# Side-chain swaps in a minibinder against a DUF3368 domain

The starting design was a 79-residue minibinder modelled against a DUF3368 domain-containing protein from a Planctomycetota bacterium.

Target sequence: MTVRPDRADPDIAADPSLHVGEIAALSLARATPNHLLVIDDFSGRTAAQRLGLRFIGTAGTVIRARKAGVIPKAAPILDALAANGFRLSVDIRRALLGVVGES

Starting binder: SEKRALLIIIKLVLLIFEKNPKEVPNKLVVIFHDGGDFVYELFVKGAKDKKGEKKFKKSLKKAKKKYREMEKEVEKEEQ

Predicted structure:
């Protein structure tokens, strides 16, 4: 599960706020027509927005799955993600659950 | 673990794509976790016609197989 280092986009690699993994992921997304990037880090998301890339966060993916009807409730999935290191603030969790009518 | 959270997200993406097969022809899902060097590449081609539907189903089957392999690796690490 890697992106070759010699394929890094020079403009993306020059951004000092980005980690190696972010550079690889953003470079791959930029080179791929009709992509979707799942990315949570603030600097990576900021770069994706600047580059006009299509991206979504981890929590946004859960909400999209709930709206598509492929999971019955978002709350248990958000809680499972939190238990595995993807914690949301209480306020953000409440807002997201409100969007799907679970709060 | 961070890898278990990744499995949860990949599973959700696969379920979303399975339900929406008539999206655009080429889809690339690249997952990057905050604080780590994870890049997970999932290639699922969208379907516009019967030929595209066959390619989509084939690529989805491959993605599900890769998901199961990763799931087994995570399970062994947690033993």
């Amino acid at each position: 599960m890697t992106v070759r280092p010699d394929r890094a986009d020079p403009d993306i690699a020059a951004d000092p706020s980005l980690h190696v993994g972010e550079i690889a992921a953003l470079s791959l997304a930029r080179a791929t027509p009709n992509h979707l990037l799942v990315i949570d880090d603030f600097s990576g998301r900021t770069a994706a927005q600047r580059l006009g890339l299509r991206f979504i966060g981890t929590a946004g993916t859960v909400i999209r799955a709930r709206k598509a009807g492929v999971i019955p409730k978002a709350a248990p999935i958000l809680d499972a993600l939190a238990a595995n290191g993807f914690r949301l603030s209480v306020d953000i969790r409440r807002a997201l659950l409100g969007v799907v009518g679970e709060s | 673990s961070e890898k278990r959270a990744l499995l949860i997200i990949i599973k959700l993406v696969l379920l979303i794509f399975e339900k929406n097969p008539k999206e655009v022809p080429n889809k690339l899902v690249v997952i990057f976790h905050d604080g780590g060097d994870f890049v997970y590449e999932l290639f699922v081609k969208g379907a516009k016609d019967k030929k595209g539907e066959k390619k989509f189903k084939k690529s989805l089957k491959k993605a599900k197989k890769k998901y199961r392999e990763m799931e087994k690796e995570v399970e062994k690490e947690e033993q």

The binder lay with helix 1 along a largely nonpolar helical surface of the target. Binder I8 and I9 rested on target L81, L12 sat among target T61, V62, A65 and I71, and L15 and I16 reached target V70 and R64, respectively. Just past the helix, binder E23 formed a salt bridge with target R64. On strand 2, binder Y40 and E41 touched target M1 and L28.

All structures and effects were computed, not measured, with each effect obtained by comparing predicted interfaces. Every design was built on the baseline, the best binder up to that point, and judged against it. Swaps always name binder residues.

## Helix 1 and the strands

Bearing I31->V, design 1 was predicted to bind with unchanged strength. On strand 1, the isoleucine had only grazed target V38, whereas the valine formed a backbone hydrogen bond with it and lay against target I39. This closer approach brought no evident benefit, and the swap was not kept.

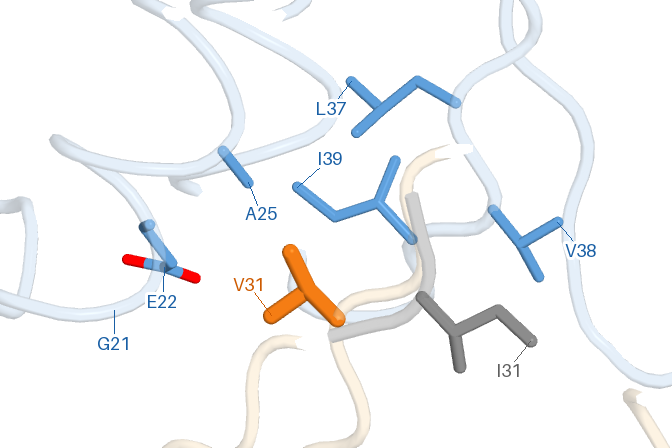
I31->V near target L37, V38 and I39, with the old side chain in gray, the new one in orange and target residues in blue. Each close-up shows one of several predicted models, with close polar atoms joined by dashes; some don't hold up in repeat predictions, and the text doesn't count them.

Design 2, with L12->V and K27->R, was a comparable hit to the baseline in the prediction. Shortening binder L12 in helix 1 left only target T61 in contact, while the loop arginine reached target L28, hydrogen-bonded to T32 and paired its backbone with L36. Gains in the loop may have offset losses on the helix. Neither swap was retained.

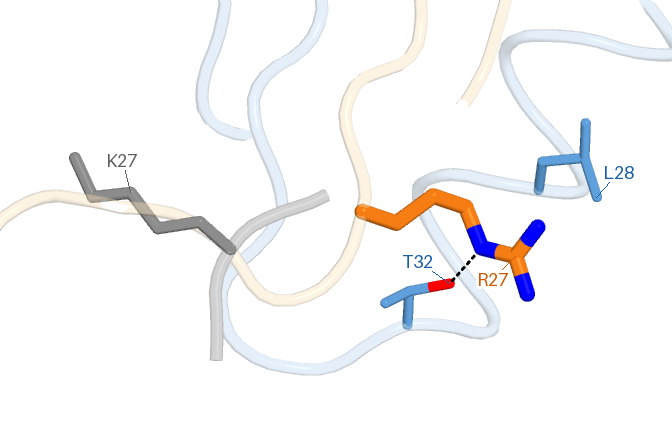
K27->R beside target L28 and T32, with the old binder laid onto the new pose.

Once S1->T and V39->W were introduced in design 3, the modelled interaction persisted essentially unaltered. The binder's first residue lost its backbone hydrogen bond to target N84. On strand 2, the valine had brushed the target around M1 and G21, and the bulky tryptophan found no lasting contact. The lost contacts seemed to matter little, and the baseline stood.

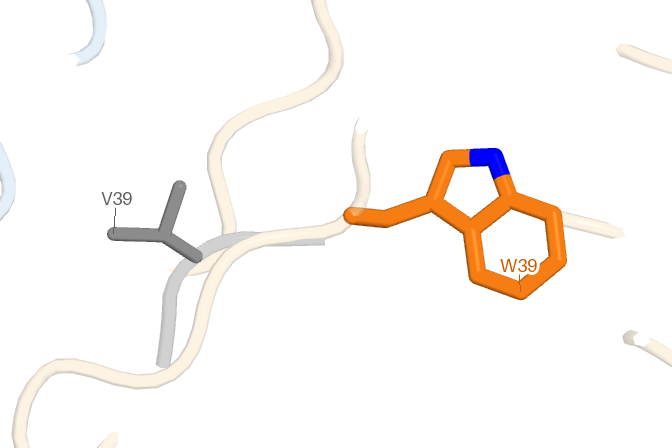
V39->W, with the old binder laid onto the new pose and no target residue near enough to draw.

Applied to the baseline, R4->K and L6->A (design 4) were predicted to be binding-neutral. Both lay early in helix 1, where lysine, another long cation, rested on target N84 as arginine had. Neither residue at binder position 6 engaged the target steadily. The swaps were set aside.

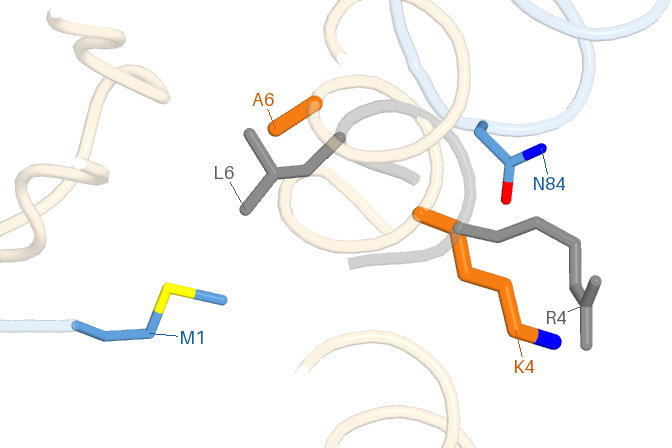
R4->K and L6->A with target M1 and N84.

## The target's N terminus and helical face

Design 5 evaluated M70->Y, and the resulting binder was predicted to be tighter than the baseline. The methionine, in helix 2, had made no stable contact, whereas the tyrosine lay against target M1. An aromatic ring suits a methionine neighbor, although that contact was not necessarily the source of the gain. This design became the baseline.

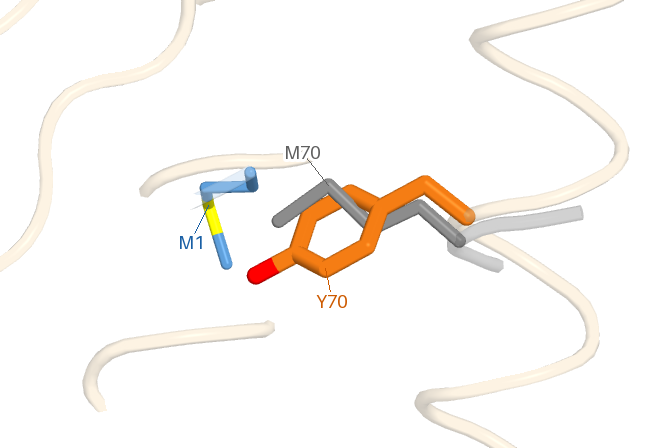
M70->Y next to target M1.

Bearing I9->R, K19->L, E23->L and Y40->L, design 6 was predicted to bind far less strongly. The arginine in helix 1 gained a salt bridge to target D40 but gave up target L81, as did neighboring binder I8. Binder L19 lacked the lysine's hydrogen bond to the backbone of target A68, L23 placed a nonpolar group against charged target R64, and L40 lost target M1. The drop could not be assigned to any one swap, and all were discarded.

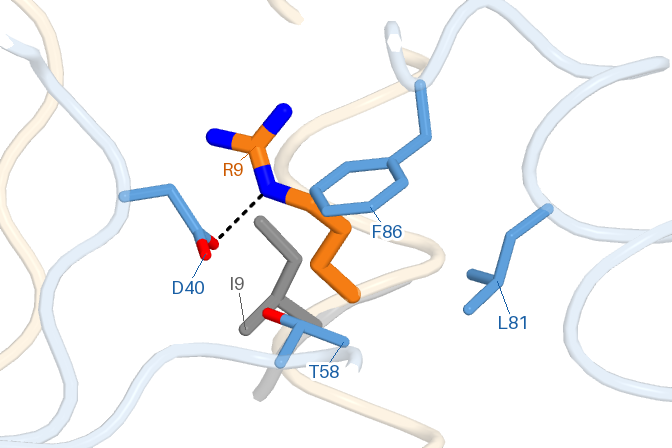
I9->R with target D40, T58, L81 and F86, the old binder laid onto the new pose.

Design 7, with A5->Y, V24->Q, I31->R and Y40->E, was a weaker predicted hit than the baseline. The tyrosine in helix 1 hydrogen-bonded to target T58, the loop glutamine bonded through its backbone to target N34, and the strand arginine added a salt bridge to target D41. However, binder E40 scarcely reached target M1, and binder L12 left target A65. The new polar contacts may not have repaid the lost packing and the cost of shedding water. None of the swaps was kept.

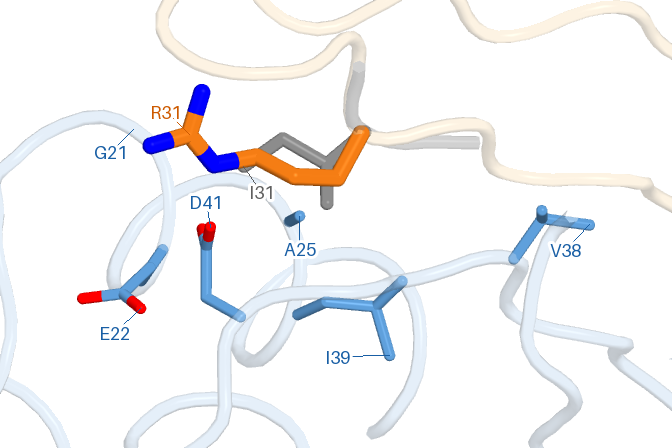
I31->R among target G21, E22, A25, V38, I39 and D41.

## The strand edge and flanking loops

Once P25->N was introduced in design 8, the predicted interaction remained about the same. The loop proline had rested on target H35 and L36. The asparagine touched N34 instead, while binder F17 picked up target L36. This looked like an even exchange, and the proline stayed.

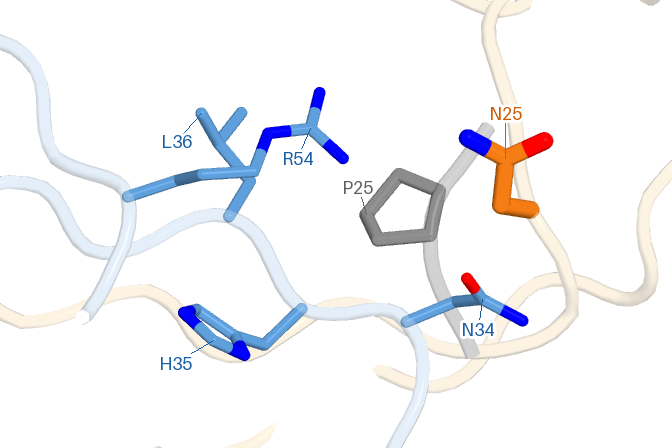
P25->N beside target N34, H35, L36 and R54.

Applied to the baseline, L28->V and V39->K (design 9) were neutral for predicted binding. The shorter residue on strand 1 nearly lost target L36, while the lysine on strand 2 lay on target A24 and A25 instead of G21. Binder Y40 and Y70 both lost target M1, suggesting that those contacts were dispensable. The baseline was unchanged.

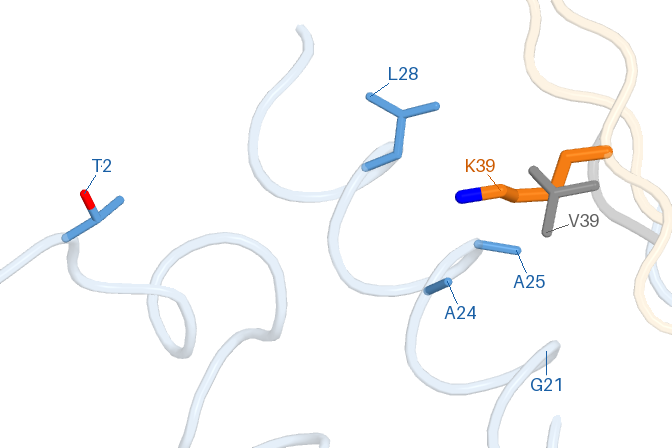
V39->K near target G21, A24 and A25.

Design 10 tested S1->R, L12->W, K27->H and F32->W, and was modelled as a far looser binder, in a different pose. Binder positions 1 and 12 lost all steady contact, H27 no longer lay on target T32, and position 32 moved from target F86 to target L28 and T32. Tryptophan may have been too large for the leucine's site beside target V62, A65 and I71, though it was not tested alone. The design was dropped.

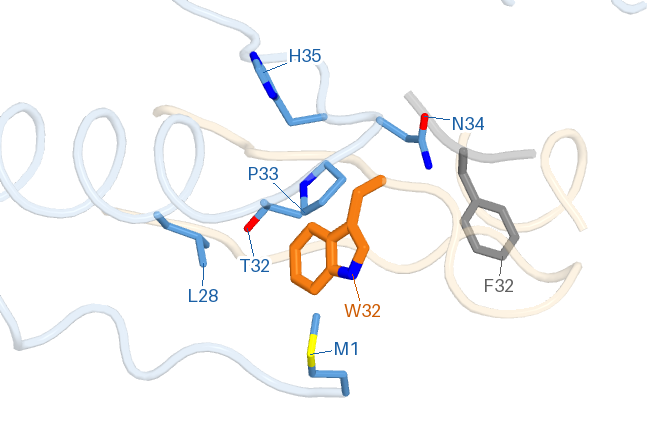
F32->W near target L28 and T32, with the old binder laid onto the new pose.

Bearing K58->R and Y70->F in helix 2, design 11 was expected to bind about as strongly as the baseline. Binder position 58 stayed clear of the target, and the phenylalanine did not hold the tyrosine's contact with target M1. Neither that contact nor the hydroxyl thus seemed necessary, so the contacts left the gain in design 5 unexplained. Tyrosine was retained.

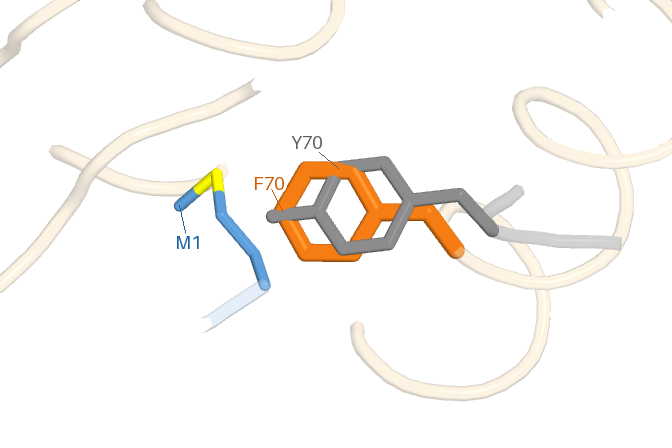
Y70->F with target M1.

Design 12, with V29->E and V30->Y on strand 1, was a much weaker predicted hit. Binder V29 had covered target A25, L28 and L37 and paired its backbone with L36 and V38. The glutamate instead touched target T32 and paired with N34 and L36, a shift of register. Binder Y30 added target L36 and a hydrogen bond to target R64. A carboxylate plausibly suited the nonpolar patch poorly, but the swaps were not separated, and both were rejected.

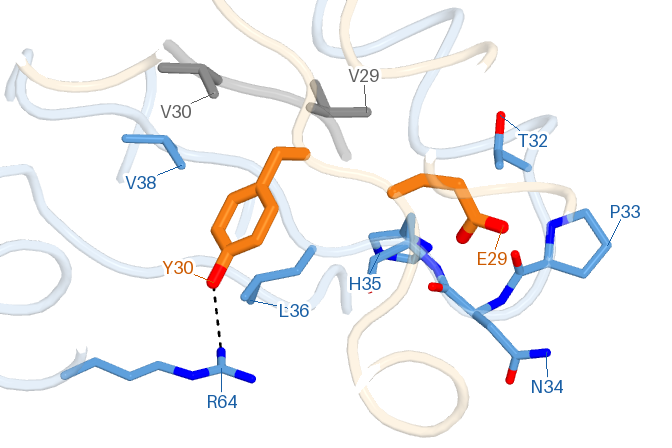
V29->E and V30->Y along target T32, N34, L36, V38 and R64, with the old binder laid onto the new pose.

Once L6->F, L15->S, F38->W and Y40->Q were introduced in design 13, the modelled interaction weakened. Binder F6 and Q40 still touched target M1, but W38, in the loop before strand 2, lost it. Binder S15 stayed against target V70, although a small polar side chain offers a valine less than leucine does. The contacts did not single out a cause, and the baseline stood.

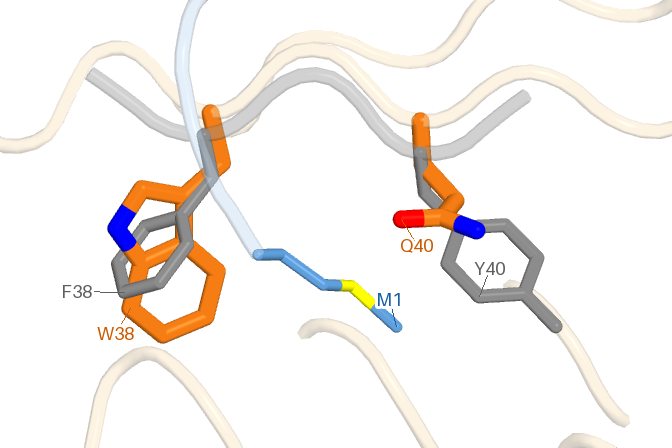
Y40->Q and F38->W around target M1.

Applied to the baseline, N26->Q and I31->L (design 14) made little difference to predicted binding. The loop glutamine kept the backbone pairing with target N34 and traded a hydrogen bond to P33 for contact with T32. The leucine reproduced the isoleucine's contacts with target G21, E22, A25, V38 and I39, suggesting that the exact branching mattered little. Neither swap was carried forward.

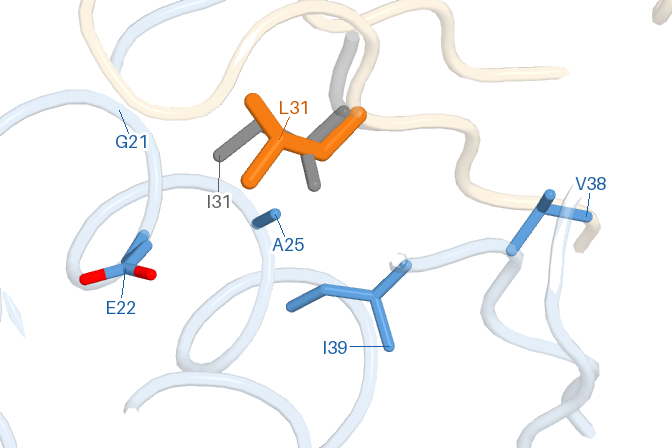
I31->L against target G21, E22, A25, V38 and I39.

Design 15 evaluated K27->P and H33->S, and was predicted to be a tighter binder than the baseline. The loop proline gave up target T32 and only brushed N34. On strand 1, the serine paired its backbone with target V38, where the histidine had made no steady contact. The register had shifted, with binder V29 now paired to target N34 and L36, and binder I31 covering target A25, L28, A29 and L37.

A similar shift had occurred in design 12, so register alone seemed an insufficient explanation. A stiffer loop or a smaller residue at position 33 may have helped the strand settle. Both swaps entered the baseline.

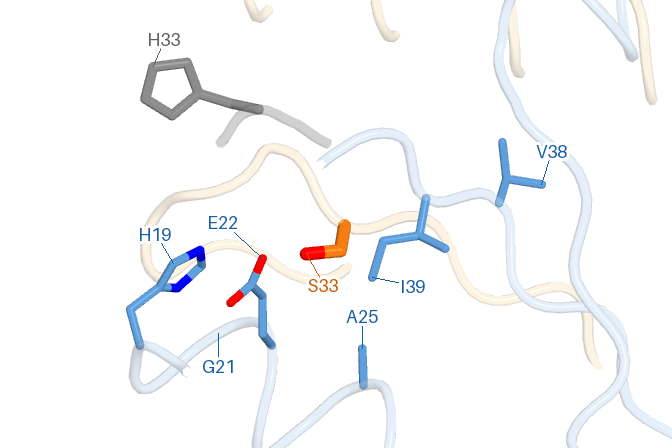
H33->S near target V38 and I39, with the old binder laid onto the new pose.

## The hydrophobic contacts of strand 1 and helix 1

Bearing V29->L and I31->V, design 16 was predicted to bind with much the same strength. The leucine added target L28 and the valine lost target A29, while both kept their backbone pairing. The modest changes in bulk may have balanced, and the swaps were not adopted.

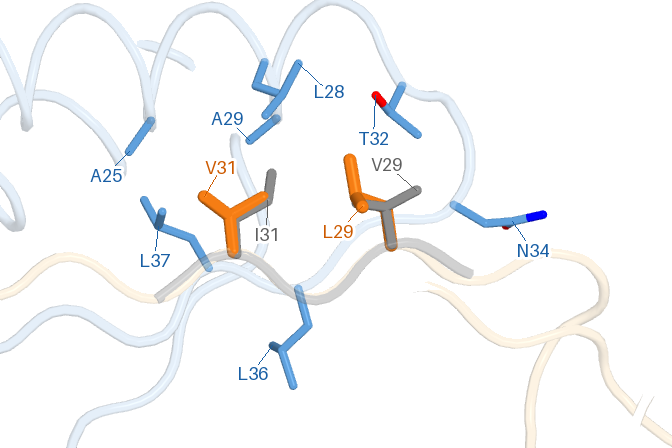
I31->V and V29->L beside target A25, L28, A29, T32 and L37.

Design 17, with R4->K and I8->V in helix 1, was a comparable hit in the model. Lysine again preserved the contact with target N84. The shorter valine kept target L81 but lost A80, apparently at little cost. The baseline was retained.

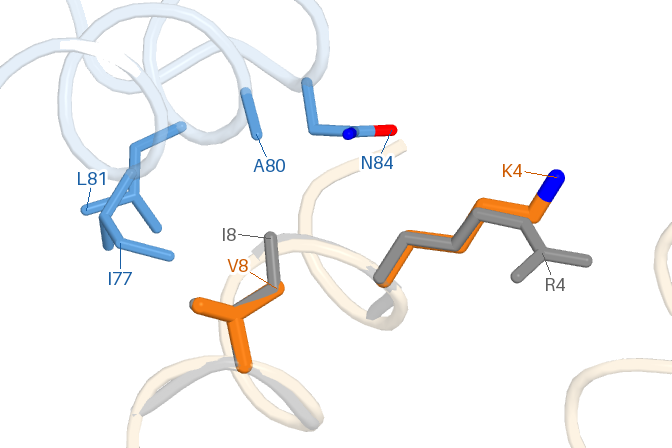
I8->V and R4->K near target A80, L81 and N84.

Once I9->K, I16->V, N26->E and V29->L were introduced in design 18, the predicted interaction strengthened. The lysine gave up target T61 and L81 for a salt bridge to D40 and a hydrogen bond to T58, while binder L12 gained target T61 and I71. Binder V16 remained on target R64 and A65, E26 only grazed target N34, and L29 added target L28.

The lysine was a plausible contributor, since it could reach the acidic group while its stem lay on the threonine. It was never isolated, however, and arginine had formed the same bridge in the much weaker design 6. All four swaps joined the baseline.

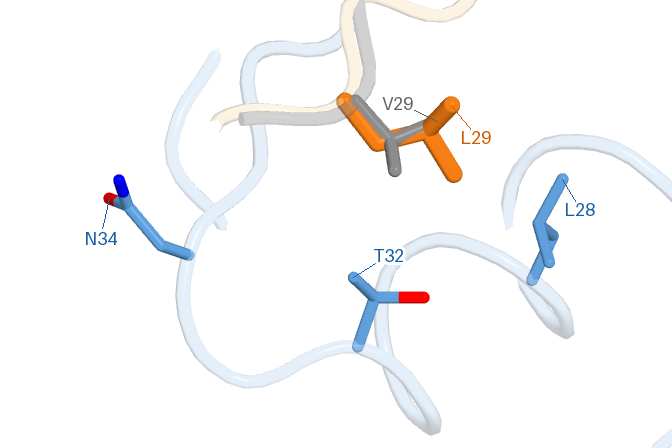
V29->L with target L28, T32 and N34.

Applied to the baseline, E2->M, L12->K, L29->F and E41->L (design 19) strongly disfavored predicted binding. The binder could not be placed reliably, so no new contacts could be read. Binder E2 had been peripheral, L29 and E41 had touched target L28, and L12 had occupied the site at target T61, V62, A65 and I71. A charge in that largely nonpolar site was a likely liability, though the other swaps may have contributed. None was kept.

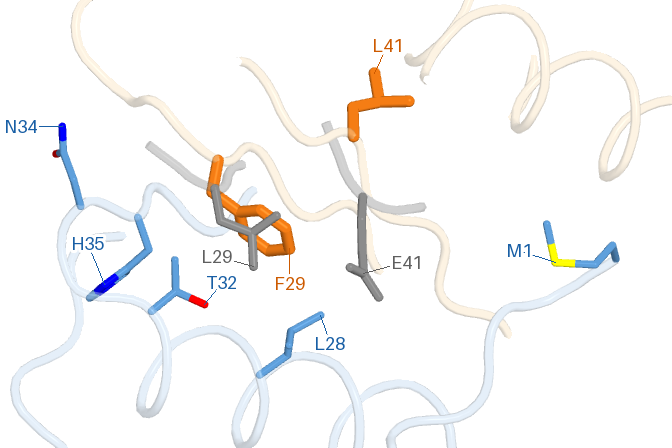
L29->F and E41->L with target M1, L28, T32, N34 and H35.

## The resulting interface

Design 18 was the best overall, with a confidently modelled interface and far stronger predicted binding than the start. It carried I9->K, I16->V, N26->E, K27->P, V29->L, H33->S and M70->Y.

Final binder: SEKRALLIKIKLVLLVFEKNPKEVPEPLLVIFSDGGDFVYELFVKGAKDKKGEKKFKKSLKKAKKKYREYEKEVEKEEQ

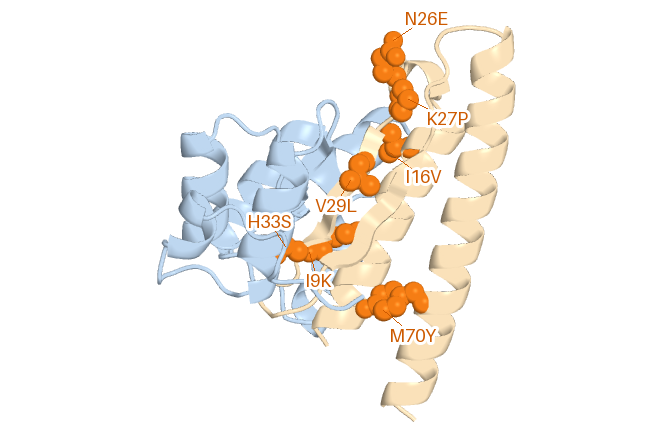
The final complex, with the target in pale blue, the binder in pale orange and side chains that differ from the start as orange spheres.

Against this target, the predictions favored a helix with aliphatic side chains at binder positions 8, 12, 15 and 16, covering target L81, V62, A65, I71 and V70. Polar contacts bordered this face, with binder K9 at target D40 and T58, K19 at the backbone of target A68, and E23 at target R64.

They also favored a strand paired with target N34, L36 and V38. Medium-sized aliphatic residues at binder positions 29 and 31 suited target L28 and its surroundings, and proline at 27 was favored jointly with serine at 33. Tyrosine at binder position 70 outperformed methionine, and phenylalanine appeared comparable.

The predictions argued against tryptophan or lysine at binder position 12, glutamate or phenylalanine at 29, and replacement of binder Y40, although each was seen only alongside other swaps. Added salt bridges and hydrogen bonds did not reliably improve predicted binding, and they appeared best placed where the nonpolar packing of helix and strand was largely preserved.